# A helical minibinder against a Fusarium RanBP2-type domain-containing protein

Target, a RanBP2-type domain-containing protein from Fusarium: MSEMEGVVATQAVVAMDITEPDPHESRDENKPAFDIKKPKPTIQIRDNLLYWKCNQTLHDGSVCGSYNELDFKQCKDCKSRRGIGDDGTDAYGTKIAKIVFVNNKNGEELWQYASEE

Starting binder, 90 residues: DEYIGREVARAMRERDVSDFYSLEDYVDYVIRELRRAGGLSSDIRRDLRKYQRAYKSGYELMYAILWMIKMLFGSEEVEEAIEELEAAAQ

The site had two parts. Target strands presented K98, V100, F101 and L110, with the loop residue I84 nearby, while an extended target loop presented F34, I36, K38, K40 and P41. Binder helix 3 met the strand side, helix 5 met the extended loop, and helix 4 spanned both.

All structures and binding effects here were computed rather than measured, and may be mistaken. Each variant was built on the incumbent, the best design up to that point, and compared with it.

## Helix 3 and the loop that follows

The first variant combined D to G at position 16, Y to F at 55 and L to V at 85, and was predicted to compromise affinity. The binder shifted, and its loop residue 55 left target K98 for F34. On helix 5, the shorter V85 lost target F34 and only grazed I36, while helix 4 lost its salt bridge to K38 and its contact with P41. Loop position 16 remained outside the interface.

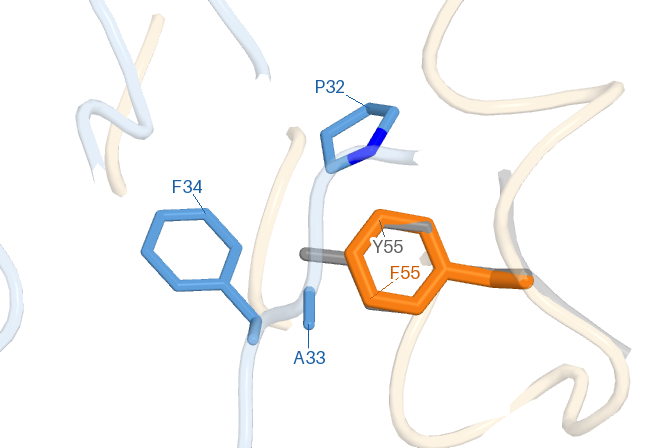
Y to F at position 55 near target P32, A33 and F34, with the old binder laid onto the new pose (old side chain gray, new one orange, target residues blue). In every panel, a dashed line is a polar contact in that particular model; the text goes by what most predictions agree on, which may be fewer bonds.

Relative to the incumbent, D to G at position 16, Y to I at 51 and A to L at 81 seemed to disfavor the modelled complex. On helix 3, Y51 had lain against target I84 and V100 and hydrogen-bonded to the V100 backbone. In the shifted pose, I51 kept none of this, a plausible cost. Neither position 16 nor position 81, on helix 5, engaged the target.

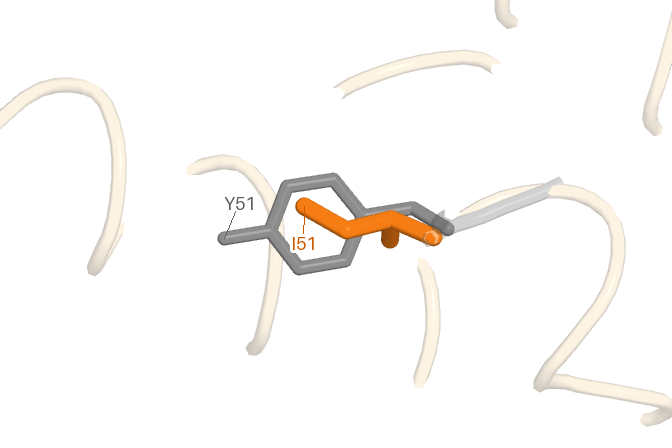
Y to I at position 51, with the old binder laid onto the new pose and no target residue near enough to draw.

## Helices 4 and 5 along the extended loop

The variant with Y to K at position 55 and Y to W at 63 showed greatly reduced predicted binding. No reliable placement emerged. Binder Y55 had rested against target K98, and Y63, on helix 4, against P41. A lysine might repel K98, and a tryptophan might crowd the proline.

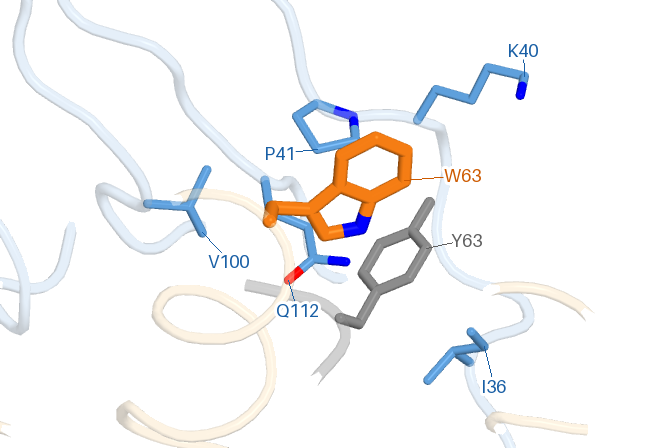
Y to W at position 63 near target I36, K40 and P41, with the variant laid onto the earlier design's pose.

With E to R at position 60 and A to N at 88, the expected grip on the target loosened sharply. The binding arrangement became uncertain. Arginine put a positive charge where helix 4 had formed a salt bridge with target K38, and asparagine put a polar group where helix 5 had met F34. Either could have been responsible.

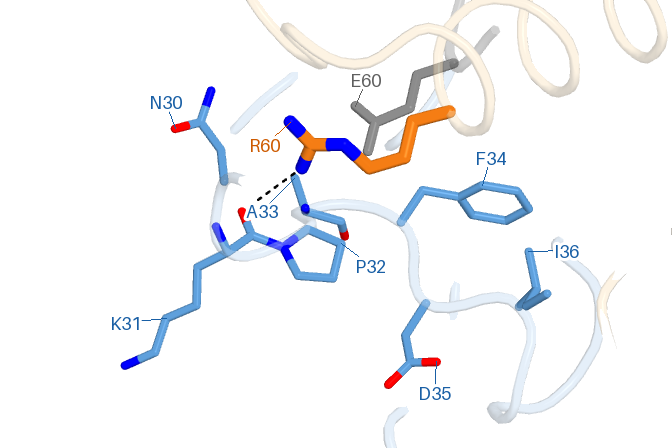
E to R at position 60 beside target residues N30 to I36.

The pairing of R to A at position 46 and E to Q at 86 was worth a look, because it impaired computed binding. The binder adopted a different pose. On helix 5, Q86 lay against target I36 and K40, but the neutral amide could not reproduce the glutamate's salt bridge to K40, which probably mattered. Position 46, on helix 3, had no lasting contact either way.

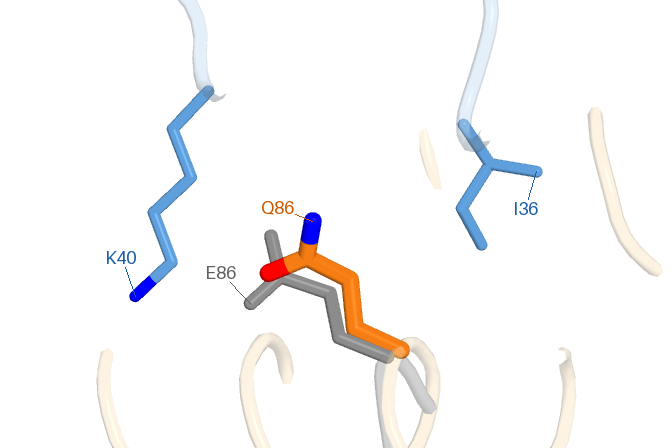
E to Q at position 86 near target I36 and K40, with the old binder laid onto the new pose.

Binding after S to Y at position 18 and S to T at 57 was predicted to be weaker. Neither loop position held the target before or afterwards, so any effect was presumably indirect. The binder shifted: Y55 traded target K98 for F34, Y59 lost F34, and the salt bridge from E60 to target K38 broke.

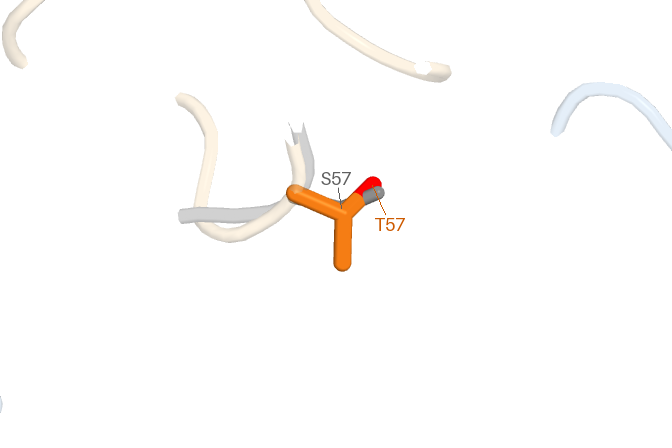
S to T at position 57, with the old binder laid onto the new pose and no target residue within drawing range.

## The strand face and helix 4

Together, Y to I at position 51 and Y to F at 55 boosted predicted affinity. Binder I51 retained target I84 but gave up V100 and the backbone hydrogen bond. F55 now covered V100 as well as K98, and in the shifted pose binder E86 also reached target I36. Each mutation had appeared earlier in a poorer variant with other partners. The two may have complemented each other, with the smaller isoleucine leaving room for a nonpolar ring over V100. This variant became the incumbent.

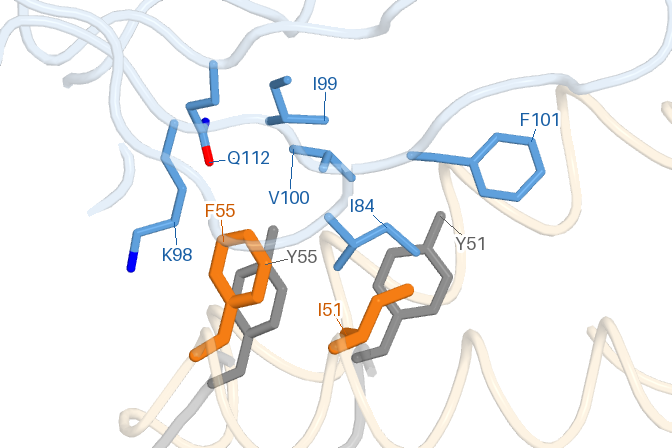
Y to I at position 51 and Y to F at 55, with target I84, K98, V100 and F101.

Changing E to Q at position 60, L to W at 85 and A to T at 88 appeared to disfavor the modelled complex strongly. Neutral Q60 only brushed target A33 and K38, without a salt bridge. The bulky W85 lost target F34, and T88 lost the alanine's faint contact with K31. The binder moved, also breaking a backbone hydrogen bond between its A54 and target K98.

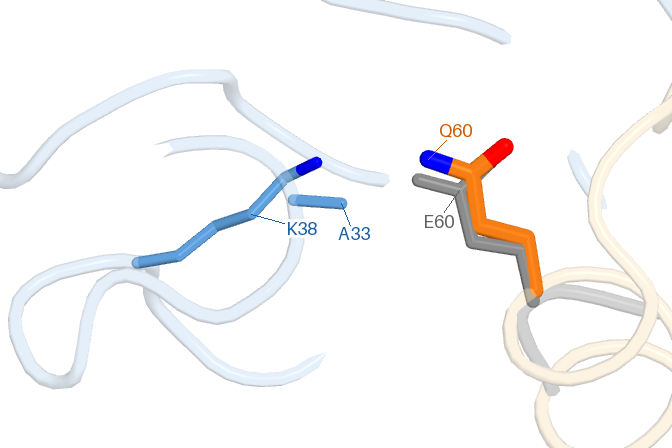
E to Q at position 60 near target A33 and K38, with the old binder laid onto the new pose.

The variant carrying D to L at position 47 and M to F at 68 showed much poorer predicted binding. It could not be positioned with confidence. D47, on helix 3, had adjoined target I84, and M68, on helix 4, had met F101. A rigid ring may have fitted less readily than flexible methionine, although the loss of the aspartate could equally have been at fault.

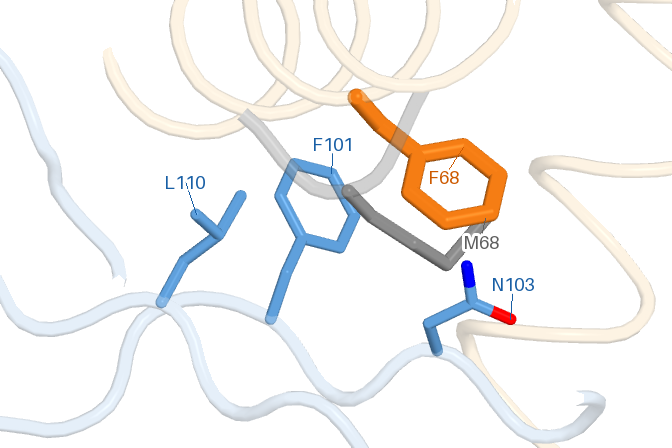
M to F at position 68 near target F101, N103 and L110.

With R to Q at position 46 and G to P at 58, the computed grip tightened. The contacts did not explain this: R46 had only skimmed target N104, and neither new residue held the target. Position 58 began helix 4, where proline is often well accommodated and might have stiffened the backbone. Both mutations were carried forward.

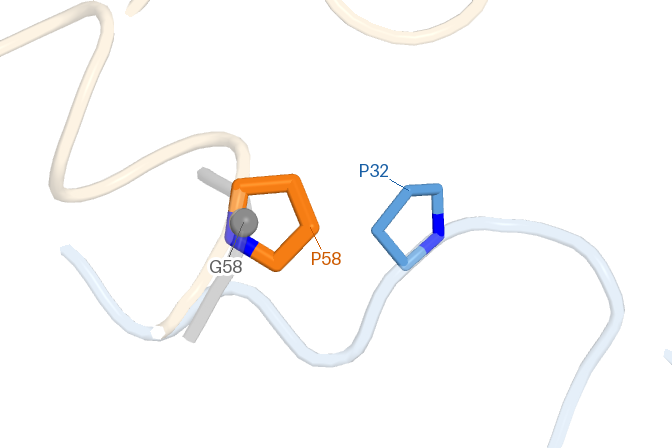
G to P at position 58 near target P32.

## Around target F34

The combination of K to Y at position 50, L to F at 85 and A to K at 88 merited a look, because it severely impaired predicted binding. Y50, on helix 3, still met target I84, F85 still met F34, and K88 newly grazed F34. The pose shifted, but these contacts offered no clear reason for so large a loss.

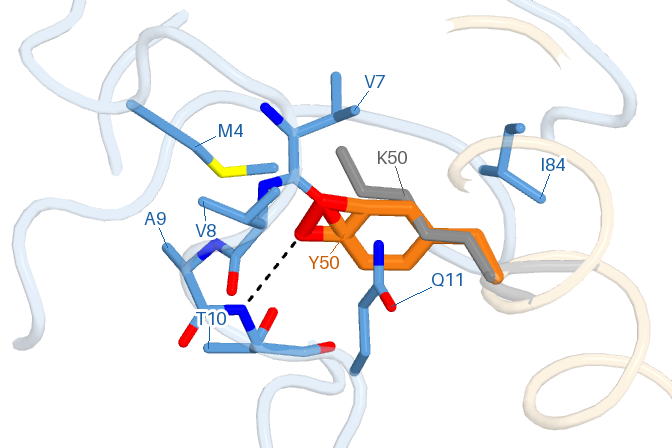
K to Y at position 50 near target I84 and V7 to Q11, with the old binder laid onto the new pose.

After Y to W at position 59, L to F at 72 and L to F at 85, modelled binding was far weaker. On helix 4, F72 preserved the contact with target F101, but W59 and F85 both lost F34, suggesting that two enlarged side chains could not share that ring. Binder D47, A54 and Y63 also lost their contacts with target F101, K98 and I36, respectively.

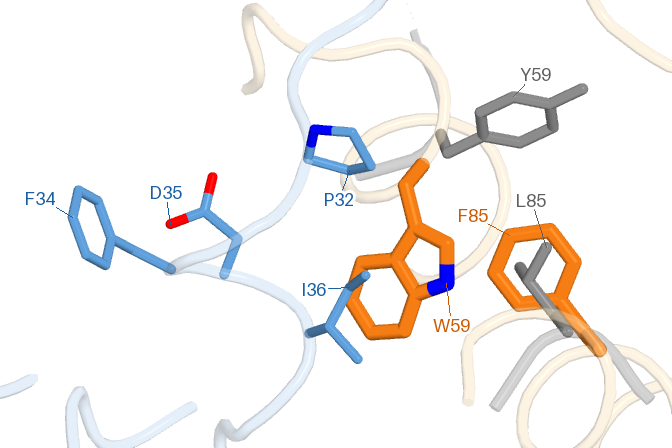
Y to W at position 59 and L to F at 85, with target P32, F34 and I36.

The mutations Y to F at position 63 and E to N at 86 heavily compromised predicted affinity. F63 kept target P41 but lost I36. The shorter, uncharged N86 gave up the salt bridge to target K40 and scarcely reached I36. The binder shifted and lost further contacts with target F34, K98 and F101. Both replacements of E86 had thus accompanied a decline, consistent with a need for the charge.

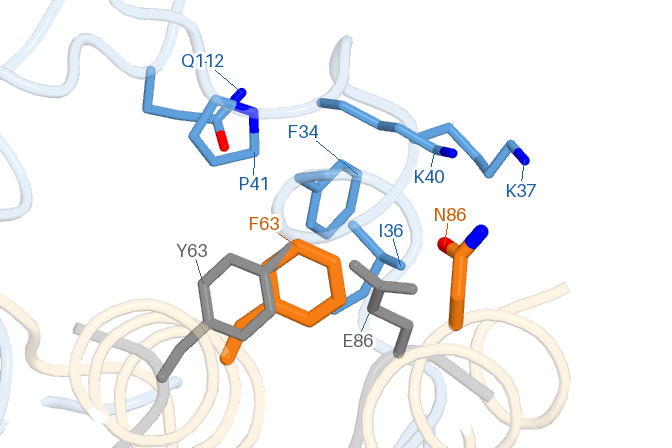
Y to F at position 63 and E to N at 86, with target I36, K40 and P41.

Against the incumbent, D to A at position 19, Y to E at 21 and L to V at 85 seemed to favor the computed complex. Loop positions 19 and 21 lay outside the interface. V85 contacted target F34 just as leucine had, unlike the valine in the first variant, so its fit apparently depended on context. No new contact accounted for the gain, and all three mutations entered the incumbent together.

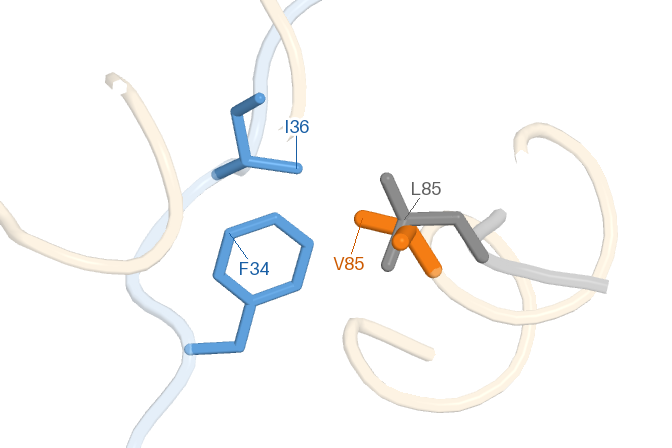
L to V at position 85 near target F34 and I36.

The variant with Y to F at position 59 and W to F at 67 showed reduced predicted binding. On helix 4, F67 still met target P41 and L110, though with a smaller ring. The binder shifted, its M71 gained target N103, and both F59 and V85 lost target F34. Uncovering that hydrophobic side chain was a likely cost.

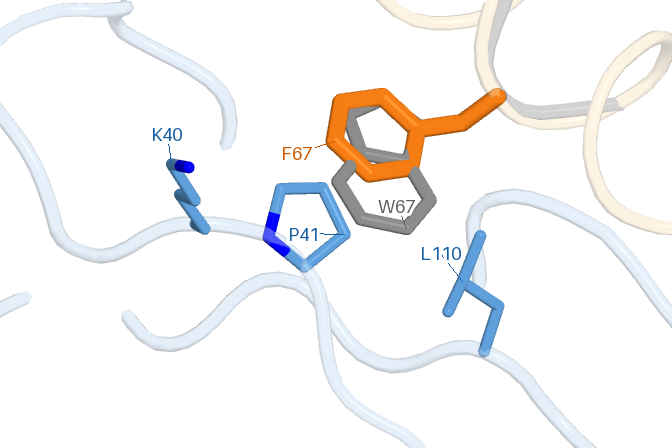
W to F at position 67 near target K40, P41 and L110.

## The binder's C terminus and the face of helix 4

With A to D at position 88, A to I at 89 and Q to M at 90, the expected grip loosened. At the end of helix 5, A89 had nestled against target F34 and I36, whereas I89 held neither. D88 traded a faint contact with target F34 for faint ones with N30 and K31, and the terminal M90 merely brushed K37. Larger side chains may have pushed the helix away, since binder V85 also lost F34.

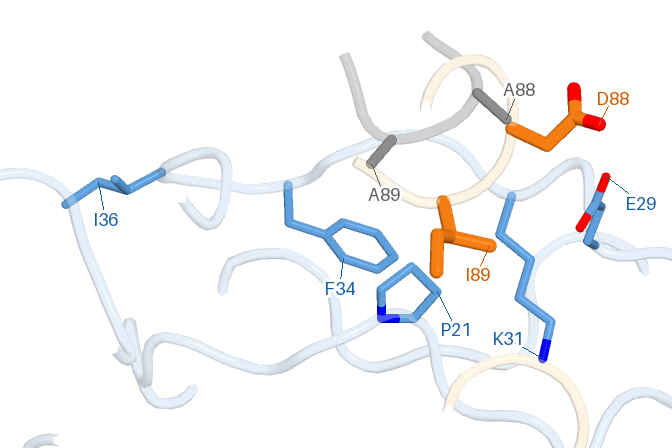
A to D at position 88 and A to I at 89, with target K31, F34 and I36.

The set of Y to R at position 63, M to A at 68 and A to E at 89 deserved a look, because it greatly impaired modelled binding. The pose changed. Binder Y63 had covered target F34, I36 and P41; R63 instead hydrogen-bonded to Q112 and the P39 backbone, close to the like-charged K38. A68 still met target F101, but E89 abandoned F34 and I36, only skimming K38. The polar contacts apparently could not replace the nonpolar ones.

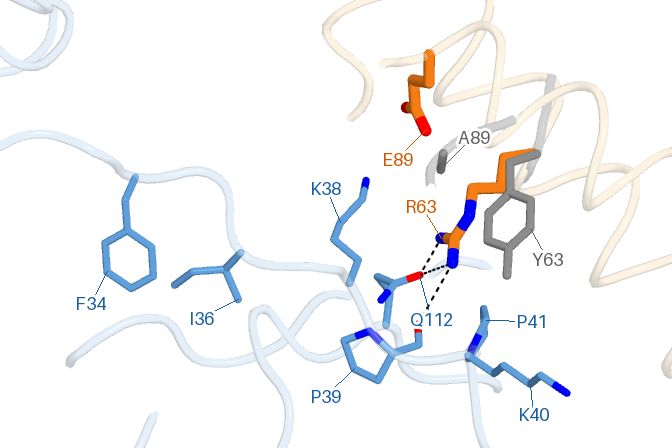
Y to R at position 63 and A to E at 89, with target F34, I36, K38, P39 and Q112.

Predicted binding after D to G at position 47 and Y to L at 63 was much weaker. No dependable pose was found. Glycine removed a side chain that had met target I84 and F101, and could have destabilized helix 3. Leucine was probably too short to span target F34, I36 and P41 as tyrosine had.

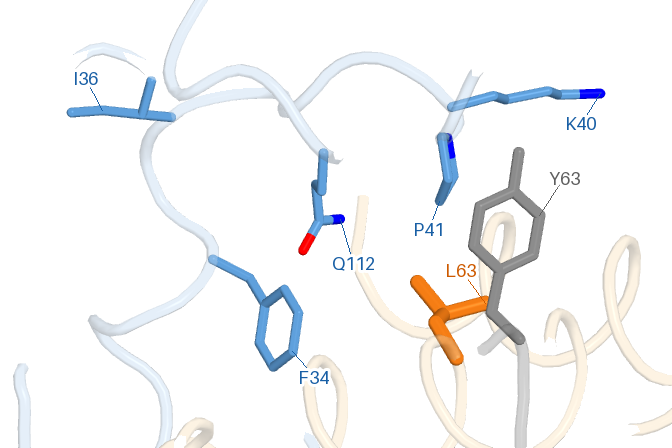
Y to L at position 63 near target F34, I36 and P41.

Finally, Y to R at position 59 and Q to L at 90 sharply compromised predicted affinity. R59 still lay against target F34, and position 90 remained free. However, the binder shifted, and its D47, A54 and Y63 lost target F101, K98 and I36, respectively. An added positive charge may have been unwelcome near this lysine-rich loop.

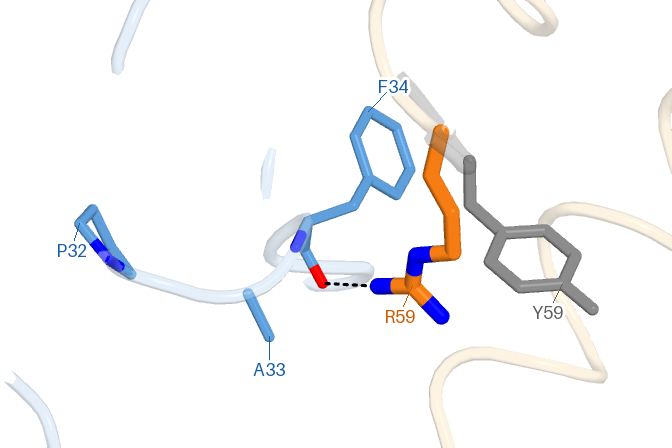
Y to R at position 59 near target P32, A33 and F34.

## The whole interface

The best design carried D to A at position 19, Y to E at 21, R to Q at 46, Y to I at 51, Y to F at 55, G to P at 58 and L to V at 85. It was predicted to bind far better than the starting binder, with a confidently modelled interface.

Final binder: DEYIGREVARAMRERDVSAFESLEDYVDYVIRELRRAGGLSSDIRQDLRKIQRAFKSPYELMYAILWMIKMLFGSEEVEEAIEEVEAAAQ

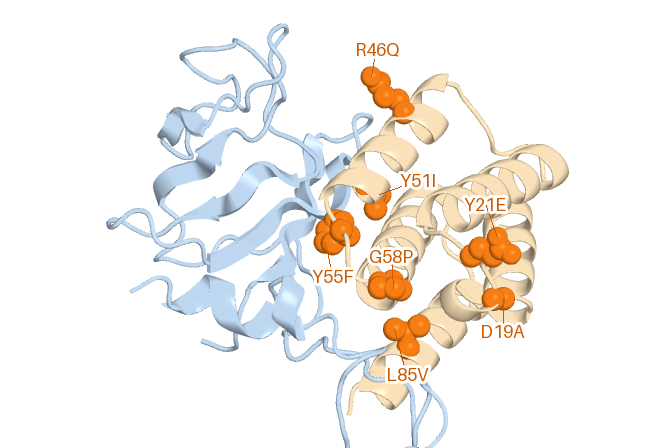
The whole final complex, with the target pale blue, the binder pale orange and side chains that differ from the start as orange spheres.

On the strand side, the predictions favored binder I51 and F55 as a nonpolar pair over target I84, V100 and the K98 side chain. D47 and K50 adjoined target I84, and the A54 backbone hydrogen-bonded to K98. Hydrophobic M68, M71 and L72 covered target F101, while the large W67 ring bridged P41 and L110.

Along the extended loop, they favored tyrosines at binder positions 59 and 63, with compact V85 and A89, gathered around target F34 and I36. Acidic E60 and E86 paired with target K38 and K40.

The predictions argued against removing either acid, adding positive charge opposite the target's lysines, placing aromatics at position 85, enlarging A88 or A89, and replacing D47, Y59 or Y63. Because every variant carried several mutations, these preferences were inferred from combinations, and none was isolated to a single position.